Designing a nanobody against Kordiimonas TonB

This site on the TonB protein of Kordiimonas posed a mixed chemical problem. A helix displayed leucines among glutamines and basic residues, while a neighbouring strand offered backbone hydrogen bonds close to arginines. A binder had to cover the nonpolar surface while satisfying the polar groups around it.

Target sequence: MKLSTALKSALVAATALFAISSQATAADTMKSWQQALLRAVSQNQSYPRAALMREIEGKAKVRLIVAADGTITAHEVIEATGNDLLDREIPKLVAKLNPLPALPEGQTDMRIVLPLEWALQ

Starting nanobody: EVQLVESGGGVVQPGGSLRLSCAASGSTSGISSMYWYRQAAGIERELIATITSGGSTDYVDSVKGRFTISRDNSENTMYLQMNSLRAEDTGLYYCAALVSGGGELTLYWGQGTLVTVSS

This is the structural model for those sequences.
Amino acid sequence: MKLSTALKSALVAATALFAISSQATAADTMKSWQQALLRAVSQNQSYPRAALMREIEGKAKVRLIVAADGTITAHEVIEATGNDLLDREIPKLVAKLNPLPALPEGQTDMRIVLPLEWALQ
Amino acid sequence: EVQLVESGGGVVQPGGSLRLSCAASGSTSGISSMYWYRQAAGIERELIATITSGGSTDYVDSVKGRFTISRDNSENTMYLQMNSLRAEDTGLYYCAALVSGGGELTLYWGQGTLVTVSS
């Protein structure tokens, strides 16, 4: 009976805190969606060990095509780094980002240009 | 095209303070949100603070209560006040901005300013 009461209390808390427990989805507004995108990029970009050990740096630009449901339907490498070790990370990053949160209501799709950089400091 | 230039980095003792600035120039009318990132050696660049054009802010837990982001829209300048600095705050600090234009959303980076917290 105490376990059932605790479960009911958790359910009531979820009901009473529905807006809080739904955790204001990152896609509720365009600004929240942009923050979610940038956090995802920051968390998923990696410096490949072979490039790091060789002190290889580089800059790239990639365009993402994002559908309303958050799916990254295409990416275009606008500027490659010119180094295979770094450039192979671009499709890996895109795969880790996919899917993004759904775009805010009223948005059909979005084109996003991301500069990528691997720098030693 | 937008250019971002950071300044204010330097060497400071643990517990000290620094104030970073990020000046934006170029086609600045499309700037909406601006960001501070940091990159420690051997670690990927980390988003640490966000400010919207309306002044709403957000921070990662490791800097909450110590760092304050602000912006002056009339000067197209963003700031990061860093207090109670720790050794783990050492790194290269980058300004970033999201800019709307031409049906695209484009992220721009500054060049970075170095912060060293040495004990």
């Amino acid at each position: 009976m105490k376990l059932s009461t605790a479960l009911k209390s958790a359910l009531v808390a979820a009901t009473a805190l529905f807006a809080i427990s739904s955790q204001a989805t990152a896609a509720d507004t365009m600004k929240s969606w942009q923050q979610a995108l940038l956090r995802a990029v920051s968390q998923n970009q990696s410096y490949p060990r072979a490039a790091l050990m060789r002190e290889i740096e580089g800059k790239a630009k990639v365009r993402l095509i994002v559908a309303a449901d958050g799916t990254i339907t295409a990416h275009e490498v606008i500027e490659a780094t010119g180094n295979d070790l770094l450039d192979r990370e671009i499709p890996k990053l895109v795969a880790k980002l996919n899917p993004l949160p759904a775009l805010p209501e009223g948005q059909t799709d979005m084109r996003i240009v991301l500069p990528l950089e691997w720098a030693l400091q | 095209e937008v250019q971002l230039v950071e300044s204010g980095g330097g060497v400071v003792q643990p517990g000290g303070s620094l104030r970073l600035s990020c000046a934006a120039s170029g086609s600045t009318s499309g700037i909406s949100s601006m960001y501070w990132y940091r990159q420690a050696a051997g670690i990927e660049r980390e988003l640490i603070a966000t400010i919207t054009s309306g002044g709403s802010t957000d921070y990662v837990d490791s800097v909450k209560g110590r760092f304050t982001i602000s912006r002056d829209n009339s000067e197209n300048t963003m700031y990061l006040q860093m207090n109670s600095l720790r050794a783990e705050d050492t790194g290269l600090y980058y300004c970033a901005a999201l800019v709307s234009g031409g049906g695209e959303l484009t992220l721009y980076w500054g060049q970075g300013t170095l912060v060293t917290v040495s004990s």

All structures and binding outcomes described here came from computation, and none was measured. Residues are numbered sequentially along each chain, not by an antibody scheme.

In the starting model, the binder's CDR3 paired with the target strand, Leu105 making backbone hydrogen bonds with target Arg111 and Val113, and Leu107 with Val113. Binder Tyr35, Leu98 and Leu107 gathered around Leu38 of the target helix. Salt bridges joined binder Asp58 to target Arg39, and binder Glu104 to target Arg63 and Arg111. Each round modified the baseline, meaning the best design so far, and was compared with it.

1. S33D, in CDR1, was predicted to impair binding. Like the serine, the aspartate only grazed target Lys31 and Gln34, but the pose shifted and binder Glu104 lost its salt bridge to target Arg111. The new charge apparently gained nothing from the nearby lysine, and serine was kept.

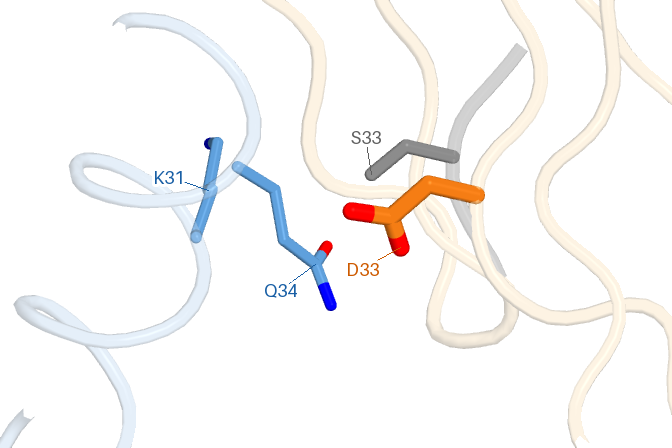
S33D beside target Lys31 and Gln34, with the old side chain gray, the new one orange and target residues blue. Dashes in these pictures mark polar contacts in a single prediction; the text counts only contacts that most of the models share.

2. Y59L, in CDR2, left predicted binding essentially unchanged. Neither tyrosine nor leucine made a lasting contact with the target, which probably explained the indifference. The baseline stayed as it was.

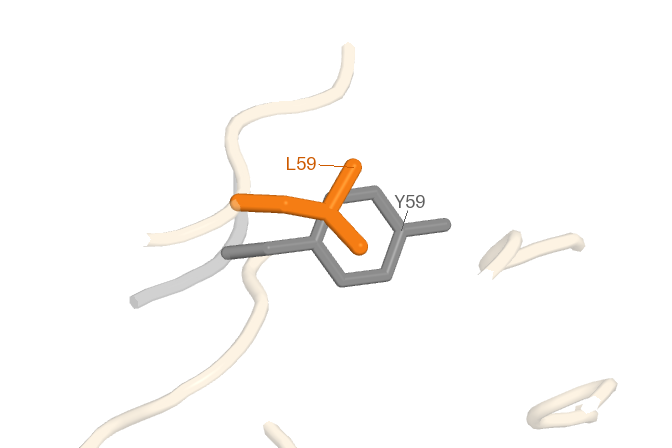
Y59L, with no target residue near enough to be drawn.

3. E104Q and T106W, both in CDR3, were predicted to destabilize the complex severely. Glu104 had paired with target Arg63 and Arg111, and Thr106 had rested on target Val113. The variant could not be placed reliably, so lost charge and added bulk both remained possible causes.

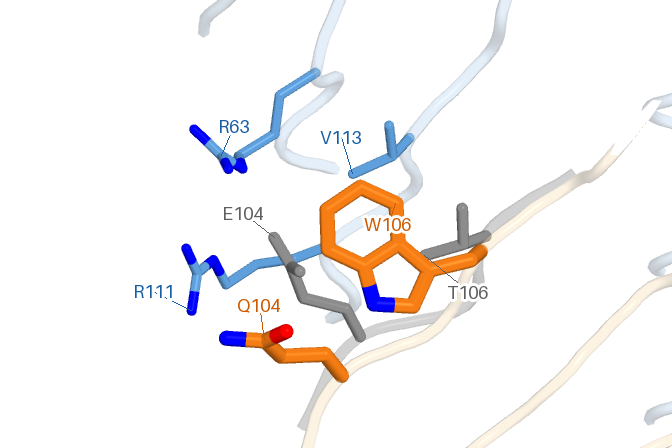
E104Q and T106W superimposed on the baseline pose, with target Arg63, Arg111 and Val113.

4. With D58R and Y59D in CDR2, predicted binding was greatly reduced. No dependable pose emerged. Position 59 had made no regular contact, whereas position 58 now offered a positive charge where aspartate had paired with target Arg39. Repulsion was plausible, though the substitutions were not tested separately.

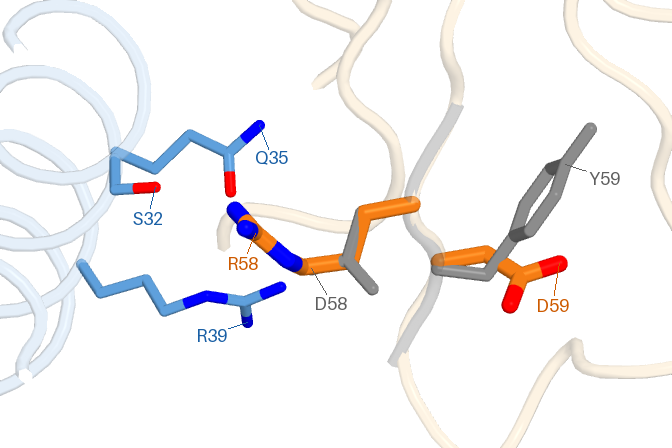
D58R and Y59D overlaid on the baseline pose, with target Ser32, Gln35 and Arg39.

5. D58N in CDR2 and L107V in CDR3 were predicted to be strongly deleterious. The binding geometry became uncertain. Asparagine lacked the charge for a salt bridge to target Arg39, and the shorter valine may have covered target Leu38, Leu114 and Pro115 less well than leucine.

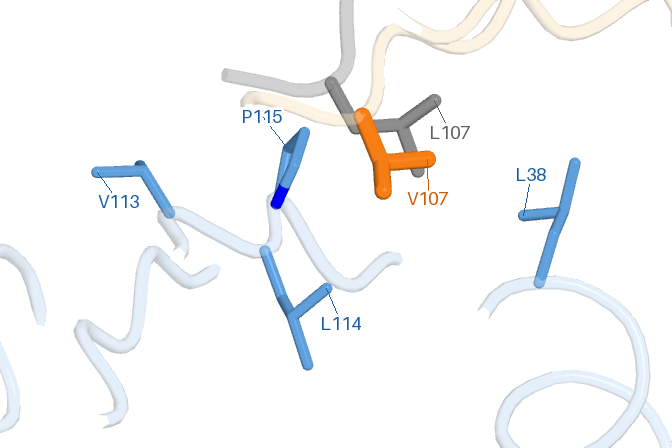
L107V with target Leu38, Val113, Leu114 and Pro115.

6. S33G in CDR1 and T106V in CDR3 were predicted to stabilize the complex greatly. Glycine gave up serine's faint contacts, while neighbouring binder Ser32 gained a hydrogen bond to target Gln34. Valine lay against target Val113 as threonine had, but with a methyl in place of the hydroxyl, plausibly a better match for a nonpolar partner. Their contributions could not be separated, and both entered the baseline.

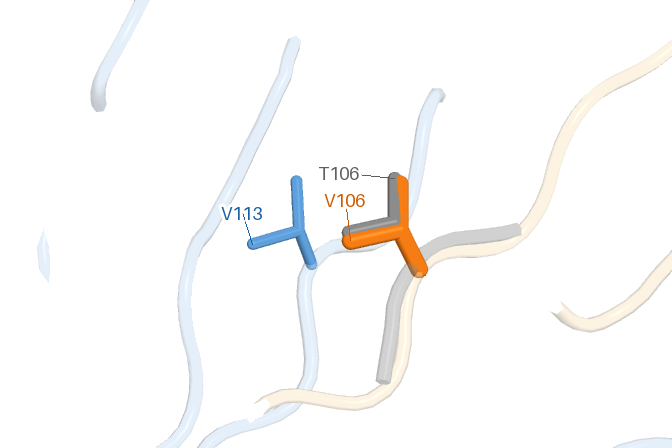
T106V beside target Val113.

7. Y35A, in CDR1, was predicted to improve binding. Tyrosine had pressed against target Leu38, which alanine scarcely reached. Instead, binder framework Tyr37 settled against target Leu38 and Ser42 and hydrogen-bonded to the Leu38 backbone. Removing a ring may thus have let the helix sit better, despite the loss of binder Glu44's contacts with target Ser46 and Tyr47 and binder Arg45's salt bridge to target Glu117. Ala35 was carried forward.

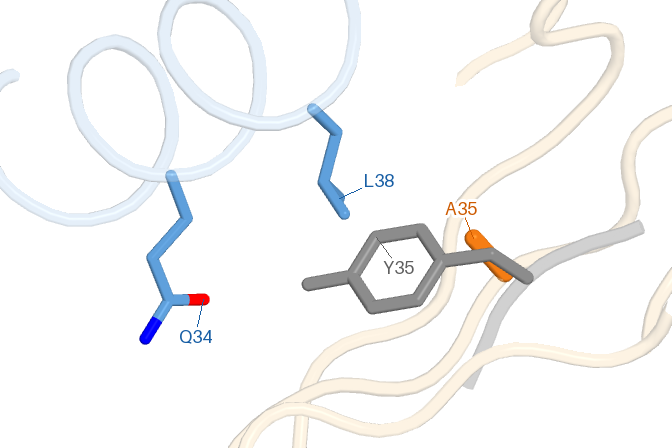
Y35A with target Gln34 and Leu38.

8. The variant carrying S29F and G33S in CDR1 was predicted to bind more tightly. Position 29 had no consistent target contact before or after. Gly33 had only brushed target Gln34 in this baseline, whereas the restored serine packed against it and formed backbone and side-chain hydrogen bonds. This suggested a role for serine without excluding an indirect effect of Phe29. A hydrogen bond from binder Gln39 to target Gln121 was lost. Both substitutions joined the baseline.

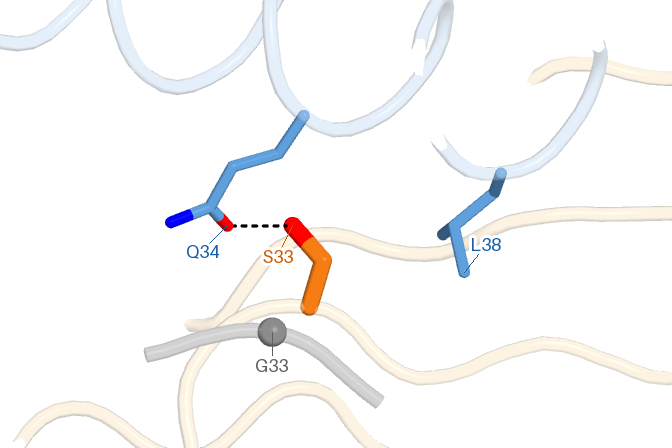
G33S with target Gln34 and Leu38.

9. L98S and L107F, in CDR3, were predicted to impair binding severely. Leu98 had covered target Gln34, Leu37 and Leu38, while serine offered only a hydrogen bond to Gln34. Phe107 kept the strand pairing and additionally reached target Leu37, Leu38 and Ile112. The framework gained some contacts, but binder Tyr37 lost its hydrogen bond to target Leu38. The gains apparently did not compensate for the disturbance along the helix, and the baseline stood.

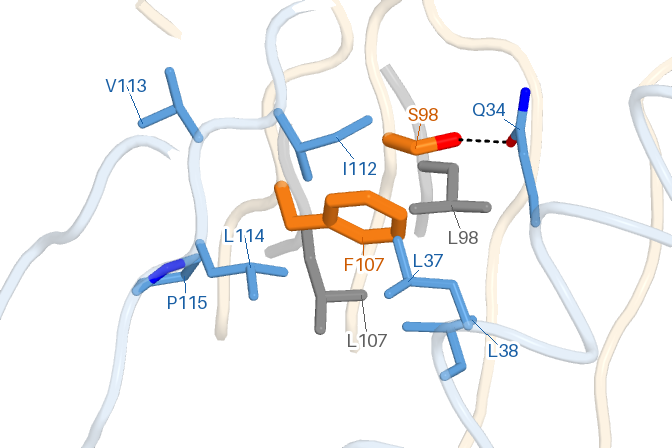
L98S and L107F with target Gln34, Leu37, Leu38 and Ile112 through Pro115.

10. For D58W in CDR2 with L107W in CDR3, predicted binding was sharply reduced. Trp58 lay against target Arg39 but could not reproduce the salt bridge. Trp107 preserved the strand contacts and extended to target Leu37, Leu38 and Val41, while binder Leu98 lost touch with Leu37 and binder Leu105 met target Met110. The missing charge, crowding by the indole at 107, or both may have outweighed the broader contact.

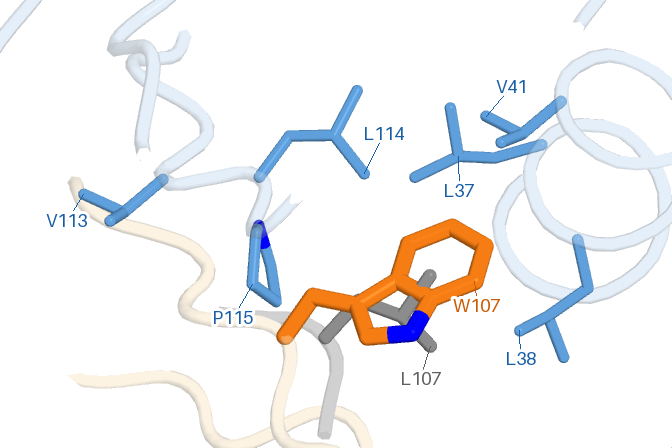
L107W among target Leu37, Leu38, Val41 and Val113 through Pro115.

11. The CDR3 pair L98N and L105F was predicted to be highly deleterious. No trustworthy pose was available to explain it. Asparagine put a polar amide where leucine had covered target Leu37 and Leu38, and a ring at 105 might have strained the pairing with target Arg111 and Val113.

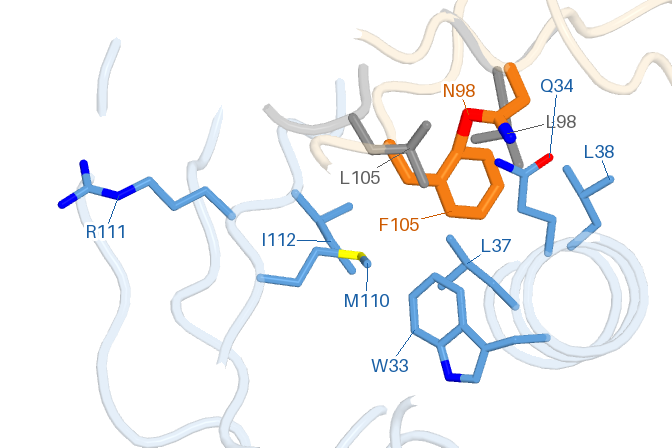
L98N and L105F placed on the baseline pose, with target Trp33, Gln34, Leu37, Leu38 and Met110 through Ile112.

12. With S33Y in CDR1 and L107W in CDR3, the nanobody was predicted to bind far more weakly. Its placement was unresolved. Tyrosine probably could not mimic serine's close hydrogen bonding to target Gln34, and tryptophan may have been too large for leucine's place beside target Leu114 and Pro115.

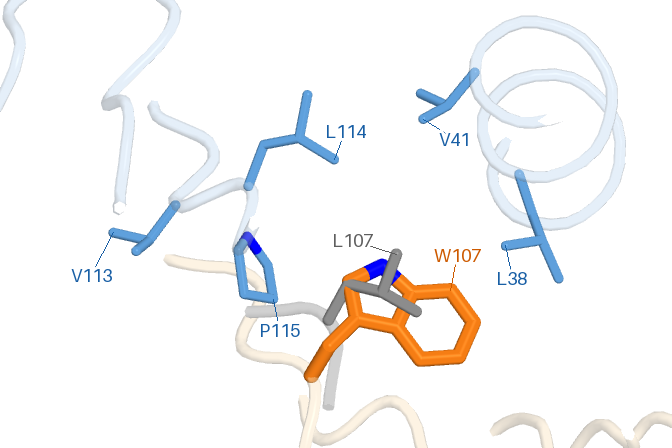
L107W with target Leu38, Val41 and Val113 through Pro115.

13. T52W in CDR2 and L107S in CDR3 were predicted to destabilize the complex greatly. Thr52 had fitted against target Lys31 and Gln35, where an indole might not fit, and serine removed most of the nonpolar surface that had met target Leu114 and Pro115. Without a reliable pose, both explanations remained tentative.

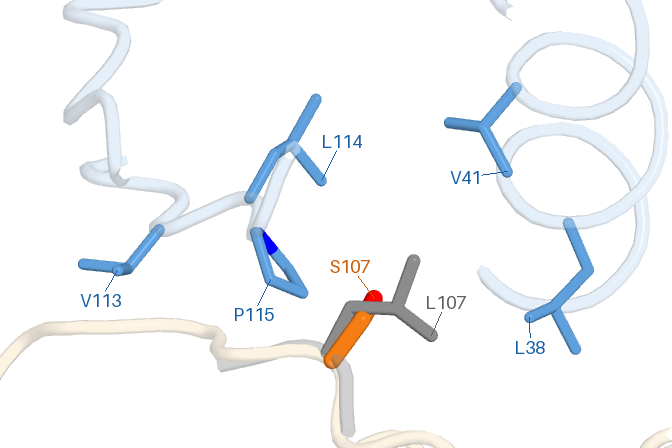
L107S overlaid on the baseline pose, with target Leu38, Val41 and Val113 through Pro115.

14. T57Y, in CDR2, was predicted to be roughly neutral. Threonine and tyrosine alike only skimmed target Gln35, suggesting a peripheral position with room for a ring but little to gain from one. The substitution was not retained.

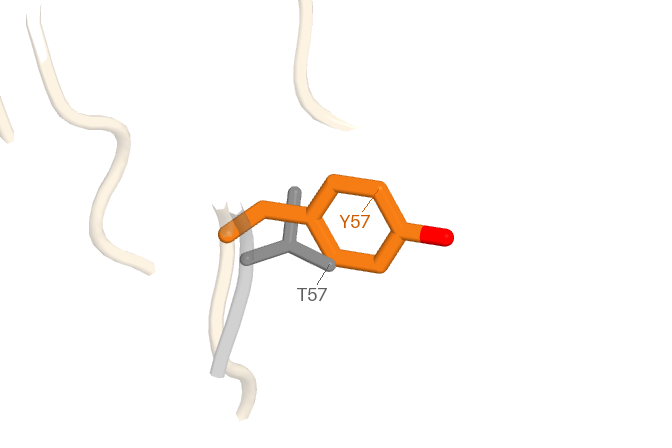
T57Y, with no target residue close enough to appear.

15. After A35E in CDR1 and L105Y in CDR3, predicted binding was much reduced. The model gave no convincing arrangement. Glutamate would have brought a charge near target Leu38, and tyrosine would have enlarged a residue whose backbone paired with the target strand. Either could have been responsible.

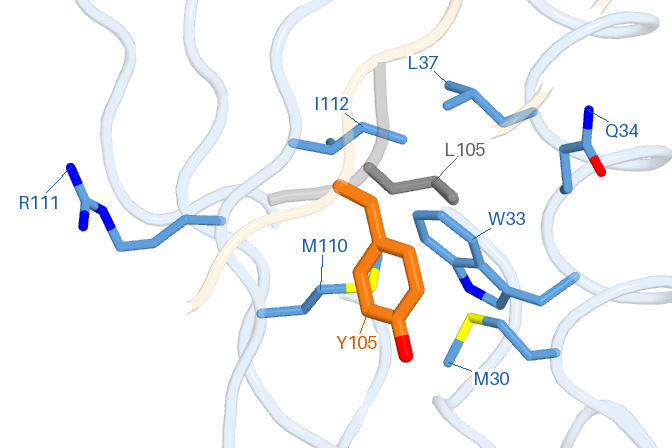
L105Y with target Met30, Trp33, Gln34, Leu37 and Met110 through Ile112.

16. L105R, in CDR3, was predicted to impair binding drastically. Leucine's steady contacts had been backbone hydrogen bonds to target Arg111 and Val113, yet this single substitution indicated that its side chain mattered too. No firm pose emerged, but a positive charge was plausibly unwelcome near target Trp33, Ile112 and Arg111. Leucine was kept.

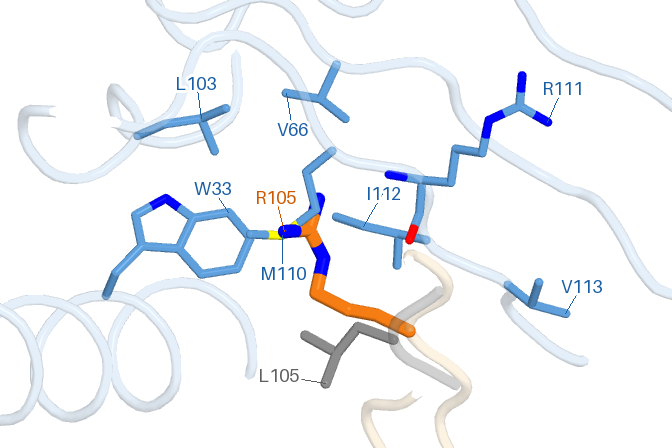
L105R superimposed on the baseline pose, with target residues including Trp33 and Met110 through Val113.

The best design overall was the baseline from round 8, which carried S29F, Y35A and T106V and was predicted to bind far more tightly than the starting nanobody.

Final nanobody: EVQLVESGGGVVQPGGSLRLSCAASGSTFGISSMAWYRQAAGIERELIATITSGGSTDYVDSVKGRFTISRDNSENTMYLQMNSLRAEDTGLYYCAALVSGGGELVLYWGQGTLVTVSS

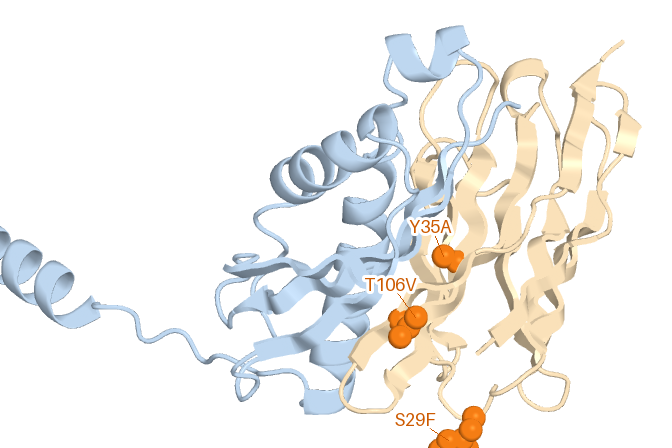
The final complex, with the target pale blue, the binder pale orange and side chains that differ from the start as orange spheres.

Against this target, the predictions favored a CDR3 that paired with the target strand through the backbones of Leu105 and Leu107 and presented moderately sized aliphatic side chains. Binder Leu98 covered target Leu37 and Leu38, Val106 met target Val113, and Leu107 lay on target Leu114 and Pro115, with binder Trp109 also against the proline. Along the helix, they favored a small residue at binder position 35, with Tyr37 reaching target Leu38, and small polar residues at 32, 33, 50 and 52 facing target Gln34 and Gln35. Acidic side chains at binder 58 and 104 complemented target Arg39 and Arg63.

The predictions disfavored aspartate at binder position 33 and arginine at 105, each tested alone. They also disfavored variants that removed either acid or replaced the leucines at 98, 105 and 107 with smaller, polar or aromatic residues, although that evidence came from paired substitutions. Broader contact did not by itself improve predicted binding, whereas trimming the side chain at position 35 did.